Scientist: The target is the regulatory protein MarR from Cellulosilyticum, possibly just one domain of it: MAKQVAVDIQEIGPSKFIFAVLHVLANKIQGVADRGPGDISLKQWLLVIMILQFEEEPPTLTQVSEALGSSRQNVKQLALKLLDKGLIKMEKDSNDARILRLRVCPKCYEYFRGKLVYQEHFLELLYKDIPEEEIKVTARCLQRLLENIIKMEELVNGGYEI

The starting binder is an antibody Fv: VH: DVQLQESGPGLVKPSQSLSLTCTVTGYINIKRQDTNWIRQFPGNKLEWMGYIAIRNFTGYNPSLKSRISITRDTSKNQFFLQLNSVTTEDTATYYCAIQDYKKSYWGQGTLVTVSA VL: DIVLTQSPTIMSVSPGEKVTLTCSASSSINKFMLYWYQQKPGSSPKVWIYSSSKLASGVPARFSGSGSGTSYSLTISSMEAEDAASYFCLQIGNKTNTFGGGTKLELK

Folding the sequences together gives this model.
């Protein structure tokens, strides 16, 4: 097991600690998940999950990109890999042929179903020995950080310099 | 609290279709759940029949595939079983169920007898 | 398609005895997708053990589960009267689910 650089919450405080470790934690989670069984990456999996959040109609590339916080080009590359595996389809919008919509195939659900218990076990290990109250507080904090970063994006897009 | 309740005719004639409704109440919304039909024969053997899940994806027991249809109405929080061309061998207690990773929710079961 | 075989069909056990129930799969299955259900007469089945070895909420500590590949077991360290029930294994597959034939556990 590789040694980790220690980041001490007592030395830098909770807000700076969260800021410093979010990227590192995301990379480590991806590294562990990508060594698991199956032939799609965590990012490809998250794309599938995001497509499934859109209940009324299949989402556009732009809608999924905004929801994931990733560029349209990055999302398109992930989508093309899933398309090549027959797990999604990219279809032209019925009203505007310049718009591509992403739809999950039945084959994807069967693949996902075979991995759902593995993913529940993965989360169980990740949250092992963490009290439910700490998980709830953390989730609320992360939700509010998402709200704040969206506001910051609006400011920067409007010309505000950070 | 979550409750599942099966409803439908308790007696069906051979060669006809068996139709059952599962009504789900409580905090669970079936839209994103694996919702299942299971039957239990006289003599206690359990048989998984099939599921319907997100985007109405279905999976069926191969032994029933030509005769079974599972559908749902998420606006009423209900899902349905249709089993065509029944015989006396289809006499069983029919359960609806939702499977979670750590637990499952089952109805009380309804006996369906197939008899001339 | 996976076949789960449970034997014996009926087992009679005296109070205090150790009980081992077996579930054999026709080909290797994922142990995280292997469940045990308990069913008492007049009631629907309940998840008793999930992920082959983890106890569902409220299940007494005398129960345990183990196994991998094609061979799985449920163990009761000391039989009690309330443990008399039918026990079924279940595997969840990619396309389909499969129940074992069940073992009826009786108090001698």
């Amino acid at each position: 097991m590789a040694k980790q650089v220690a980041v001490d919450i007592q030395e830098i405080g909770p807000s700076k600690f969260i800021f410093a470790v979010l990227h590192v934690l995301a990379n480590k989670i991806q590294g562990v998940a990508d060594r698991g069984p199956g032939d799609i990456s965590l990012k490809q999996w998250l794309l599938v999950i995001m497509i499934l959040q859109f209940e009324e109609e299949p989402p556009t590339l732009t809608q999924v990109s905004e929801a994931l916080g990733s560029s349209r080009q990055n999302v398109k590359q992930l989508a093309l890999k899933l398309l090549d595996k027959g797990l999604i389809k990219m279809e032209k919008d019925s009203n505007d042929a310049r718009i591509l919509r992403l739809r999950v195939c039945p084959k994807c659900y069967e693949y996902f179903r075979g991995k759902l218990v593995y993913q529940e076990h993965f989360l169980e290990l990740l949250y092992k020995d963490i009290p439910e109250e700490e998980i709830k507080v953390t989730a609320r904090c992360l939700q509010r950080l998402l709200e704040n970063i969206i506001k910051m994006e609006e400011l920067v897009n409007g010309g505000y310099e950070i | 609290d979550v409750q599942l309740q099966e409803s439908g005719p308790g007696l069906v004639k051979p060669s006809q279709s068996l139709s059952l409704t599962c009504t789900v109440t409580g905090y669970i919304n079936i839209k994103r759940q694996d919702t299942n039909w299971i039957r239990q024969f006289p003599g206690n053997k359990l048989e998984w029949m099939g599921y319907i899940a997100i985007r109405n994806f279905t999976g069926y027991n191969p032994s029933l595939k030509s005769r079974i249809s599972i559908t749902r109405d998420t606006s009423k929080n209900q899902f349905f079983l249709q089993l065509n061309s029944v015989t006396t061998e289809d006499t069983a207690t029919y359960y609806c169920a939702i499977q979670d990773y750590k637990k499952s929710y089952w109805g009380q079961g309804t006996l369906v007898t197939v008899s001339a | 398609d996976i076949v789960l075989t449970q034997s014996p069909t009926i087992m009679s056990v005296s109070p205090g005895e150790k009980v081992t129930l077996t579930c054999s799969a026709s080909s290797s299955i994922n142990k995280f997708m292997l469940y045990w259900y308990q069913q008492k007469p007049g009631s629907s089945p309940k998840v008793w053990i999930y992920s082959s070895s983890k106890l569902a909420s409220g299940v007494p500590a005398r129960f345990s589960g183990s196994g991998s590949g094609t061979s799985y077991s449920l163990t009761i360290s000391s039989m009690e009267a309330e443990d008399a029930a039918s026990y079924f294994c279940l595997q969840i597959g990619n396309k389909t689910n499969t129940f074992g034939g069940g073992t009826k556990l009786e108090l001698k």

Where do they meet?

Colleague: Mostly along a helical stretch of the target from Tyr109 through Arg113 and Val117 to Glu124, and at a neighbouring patch around Leu52 and Glu55. Target residues have no prefix, while H: and L: mark the binder's heavy and light chains, each numbered sequentially. All the structures and effects here come from computed models of the interface, with no experimental measurement.

Scientist: In CDR-L1, L:Phe32 rests against Val117. What does L:Phe32→Leu do?

Colleague: The mutant scores level with the starting design, which remains the template, the best design so far. The leucine lies against His121 instead, and L:Tyr50 gains a hydrogen bond to Glu124. The new contacts may simply offset the lost one.

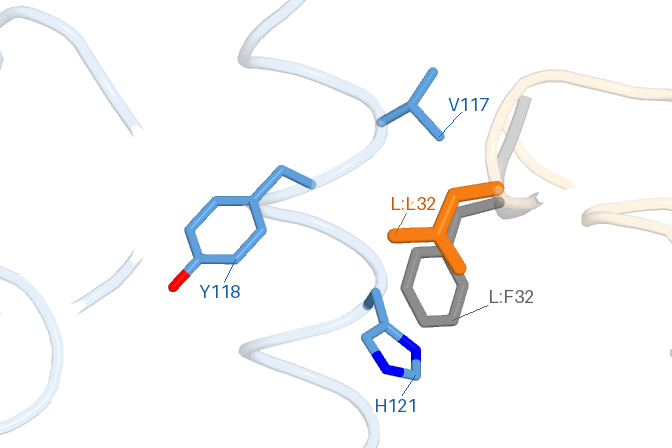
L:Phe32→Leu near Val117, Tyr118 and His121, with the old side chain gray, the new one orange and target residues blue. Each close-up shows one of several predicted models, with close polar atoms joined by dashes; the description keeps to bonds found in a majority of the models.

Scientist: H:Asp100, in CDR-H3, has no consistent contact with the target. What about H:Asp100→Tyr?

Colleague: Predicted affinity increases, and this mutant becomes the template. The tyrosine packs against Leu116 and Glu120 and hydrogen-bonds to Glu120, while neighbouring H:Tyr101 now reaches Glu124. A long, neutral ring with a hydroxyl probably suits this partly greasy, partly acidic surface better than a short carboxylate that the glutamates would repel.

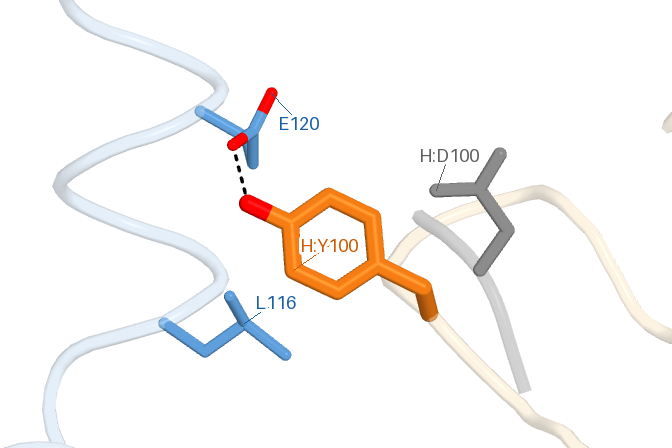
H:Asp100→Tyr with target residues Leu116 and Glu120.

Scientist: The framework residue L:Tyr50 only grazes Glu124. How does L:Tyr50→Asp fare?

Colleague: It scores far below the template and is dropped. The aspartate finds no stable partner, and CDR-H3 suffers too: H:Tyr100 leaves Leu116, and H:Tyr101 loses its packing and hydrogen bond with Glu124. A negative charge near Glu124 is probably unfavorable, and the original ring may also brace the heavy-chain loop.

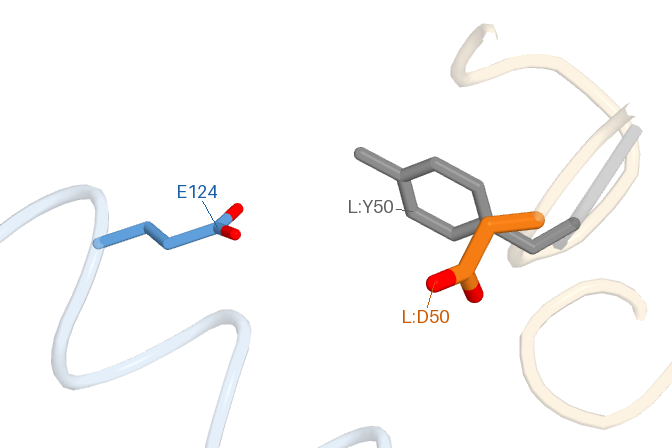
L:Tyr50→Asp beside the target's Glu124.

Scientist: H:Tyr101 lies across Val117, Glu120 and Glu124, with that hydrogen bond to Glu124. What happens with H:Tyr101→Leu?

Colleague: The modelled interface deteriorates, so the tyrosine stays. Leucine keeps only the Glu120 contact. H:Tyr100 also stops packing against Glu120, and the salt bridge from H:Lys102 to Glu124 disappears. Hydrophobic bulk alone seems a poor substitute for the reach and hydroxyl of tyrosine.

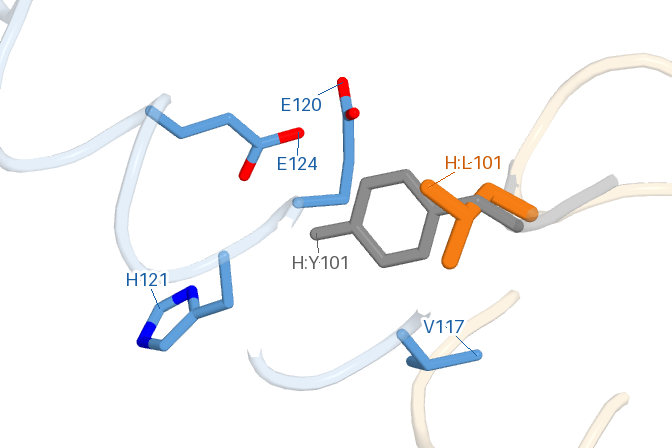
H:Tyr101→Leu with target residues Val117, Glu120, His121 and Glu124.

Scientist: In CDR-L3, L:Thr96 brushes Arg113. And L:Thr96→Glu?

Colleague: Predicted affinity is essentially unchanged, and the template keeps its threonine. The glutamate also just skims Arg113, forming no salt bridge. An opposite charge nearby apparently adds little unless it is positioned to pair.

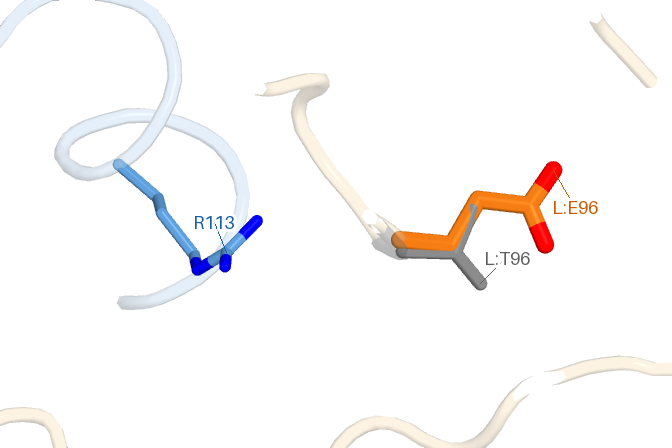
L:Thr96→Glu near the target's Arg113.

Scientist: H:Asp34, in CDR-H1, has a salt bridge with Arg113 and a hydrogen bond to Tyr109. What comes of H:Asp34→Glu?

Colleague: The modelled interface improves, so this change joins H:Tyr100 in the template. Glutamate preserves both polar interactions and also packs against Arg113. Its extra methylene probably lets it lie along the arginine while the carboxylate still meets its partners.

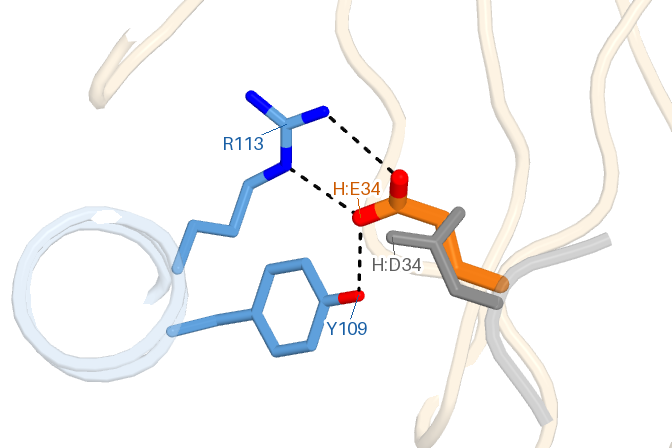
H:Asp34→Glu with target residues Tyr109 and Arg113.

Scientist: So H:Glu34 now bonds to Tyr109 and both pairs and packs with Arg113. What does H:Glu34→Phe give?

Colleague: A large decrease in predicted affinity, so the glutamate is kept. No reliable binding arrangement emerges for this mutant, which leaves no contacts to interpret. Phenylalanine can make neither the salt bridge nor the hydrogen bond, and its ring may well crowd the site.

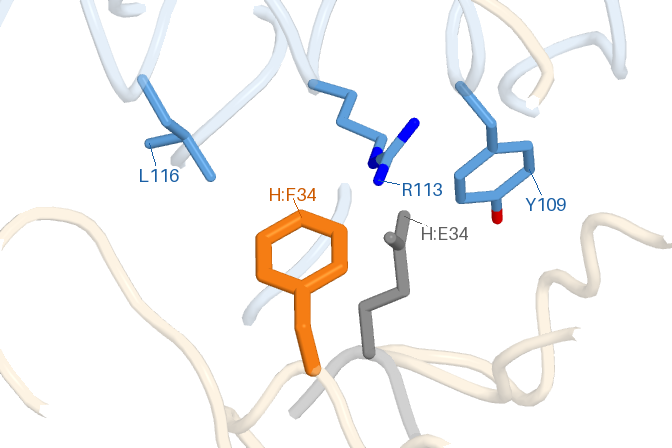
H:Glu34→Phe with target residues Tyr109, Arg113 and Leu116.

Scientist: And H:Glu34→Gly, which removes the side chain that meets Tyr109 and Arg113?

Colleague: That scores below the template and is set aside. Glycine makes only glancing contact with Tyr109, although H:Arg55 picks up a hydrogen bond to the backbone of Ile51. Since glycine cannot crowd anything, the likely cost is the missing glutamate interactions, which the new bond does not repay.

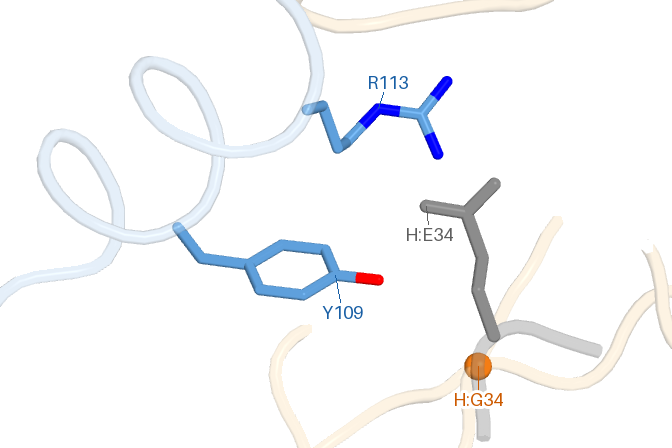
H:Glu34→Gly beside the target's Tyr109 and Arg113.

Scientist: Back in CDR-L1, L:Asn30 is only just in contact with Gly114. How about L:Asn30→Asp?

Colleague: The modelled interface neither improves nor deteriorates, and the asparagine stays. The aspartate has no persistent contact with the target. This position seems too peripheral for the added charge to matter much.

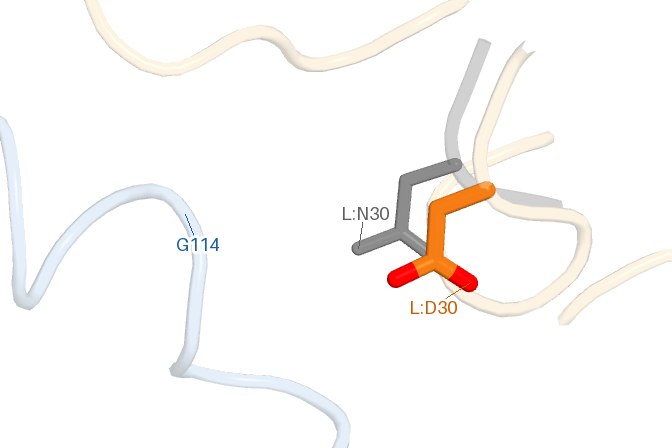
L:Asn30→Asp near the target's Gly114.

Scientist: H:Lys31, in CDR-H1, forms a salt bridge with Glu55. What is the effect of H:Lys31→Ser?

Colleague: The mutant scores about the same as the template, which stays as it is. Serine loses the bridge and makes no lasting contact in its place. The lysine's pairing may be worth little because H:Arg32 also engages Glu55 in the template.

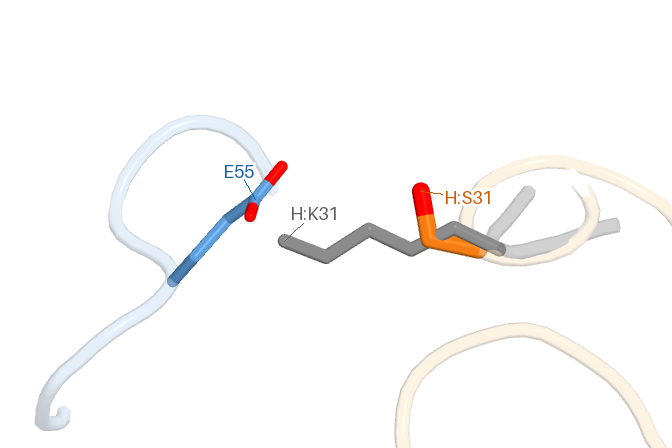
H:Lys31→Ser with the target's Glu55.

Scientist: In the current template, H:Ile54 of CDR-H2 sits against Tyr109. What follows from H:Ile54→Leu?

Colleague: Predicted affinity holds steady, so the isoleucine is retained. Leucine touches Leu52 as well as Tyr109, as isoleucine does in the starting design. These similarly sized hydrophobic side chains probably fill the space about equally well.

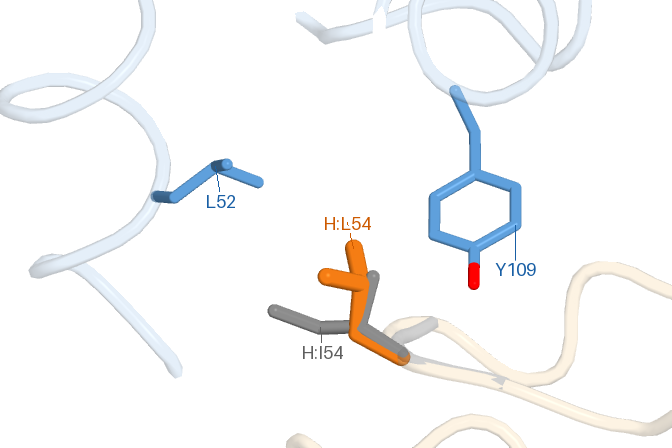
H:Ile54→Leu with target residues Leu52 and Tyr109.

Scientist: Returning to H:Lys31 and its salt bridge with Glu55, what about H:Lys31→Arg?

Colleague: It scores on a par with the template, and the lysine remains. Arginine forms the same bridge. Taken with the serine result, this suggests that the interface is fairly indifferent to a positive charge here, whichever group carries it.

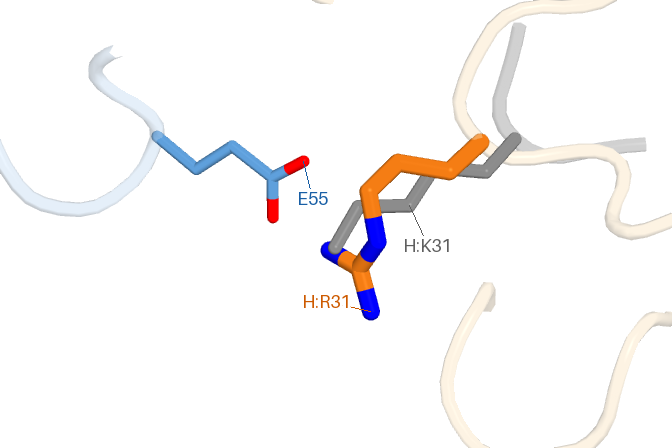
H:Lys31→Arg with the target's Glu55.

Scientist: H:Glu34 has its hydrogen bond to Tyr109 and its packing and salt bridge with Arg113. How does H:Glu34→Gln compare?

Colleague: Predicted affinity decreases, and the template keeps glutamate. Glutamine hydrogen-bonds to both Tyr109 and Arg113, but the salt bridge and packing are gone. Because the two side chains are nearly the same size, the negative charge is the likely difference. The earlier comparison with aspartate suggests that length matters as well.

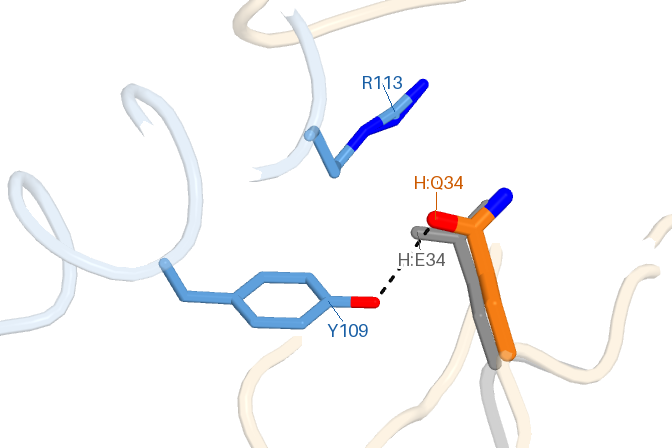
H:Glu34→Gln with target residues Tyr109 and Arg113.

Scientist: L:Phe32 still leans on Val117. What does L:Phe32→Val do?

Colleague: The modelled interface is about as good as before, and the change is not carried forward. Valine contacts Val117 and Tyr118, while L:Met33 settles against Gly114. With leucine also tolerated in the starting design, this position appears not to need an aromatic ring.

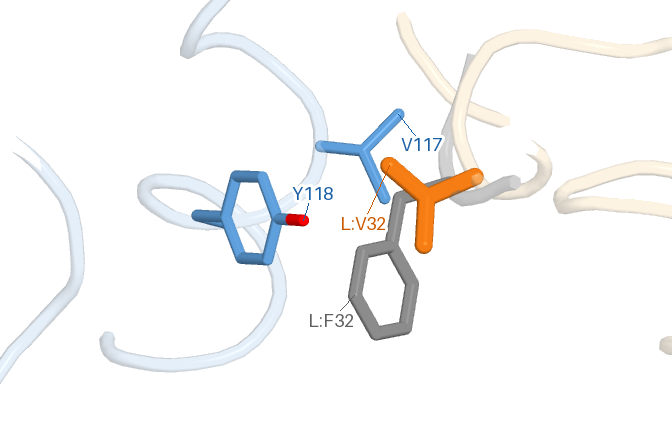
L:Phe32→Val with target residues Val117 and Tyr118.

Scientist: Which design comes out best overall?

Colleague: The one carrying H:Asp34→Glu + H:Asp100→Tyr: VH: DVQLQESGPGLVKPSQSLSLTCTVTGYINIKRQETNWIRQFPGNKLEWMGYIAIRNFTGYNPSLKSRISITRDTSKNQFFLQLNSVTTEDTATYYCAIQYYKKSYWGQGTLVTVSA VL: DIVLTQSPTIMSVSPGEKVTLTCSASSSINKFMLYWYQQKPGSSPKVWIYSSSKLASGVPARFSGSGSGTSYSLTISSMEAEDAASYFCLQIGNKTNTFGGGTKLELK

It scores far above the starting design, though confidence in its predicted interface is only moderate.

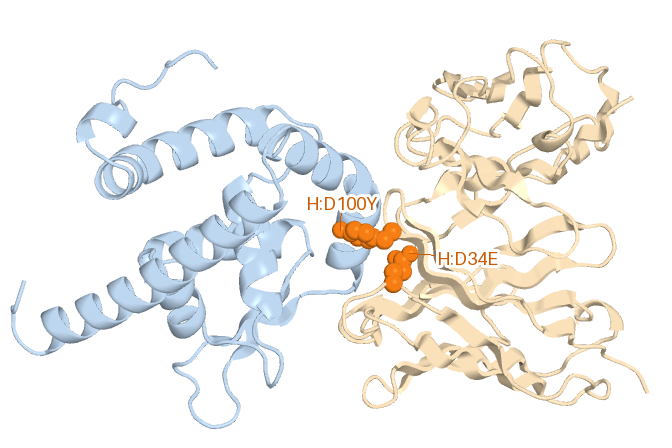
The whole final complex, with the target pale blue, the binder pale orange and the side chains from H:Asp34→Glu + H:Asp100→Tyr as orange spheres.

Scientist: What does this target want from a binder, then?

Colleague: The predictions favor a close fit around Tyr109 and Arg113. At heavy-chain position 34 they prefer glutamate, which has the charge to pair with Arg113 and apparently the length to pack against it. Around it, H:Tyr51, H:Ala53, H:Ile54 and H:Phe57 cover Tyr109, while L:Asn97 and the backbones of L:Gly93 and L:Asn94 hydrogen-bond to Arg113. Nearby, H:Arg32 and H:Arg55 hold the patch around Leu52. Most of these supporting residues are never varied, so their importance is inferred from contacts alone.

Along the stretch from Leu116 to Glu124, the predictions favor tyrosines at heavy-chain positions 100 and 101, with rings for packing and hydroxyls for the glutamates. They also favor keeping L:Tyr50, despite its slight direct contact.

They disfavor aspartate near that acidic stretch, at heavy-chain position 100 or light-chain position 50. They also disfavor trading H:Tyr101 for leucine, or H:Glu34 for an uncharged residue, especially a bulky one. The changes tried at H:Lys31, H:Ile54, L:Asn30, L:Phe32 and L:Thr96 are tolerated but bring no predicted gain.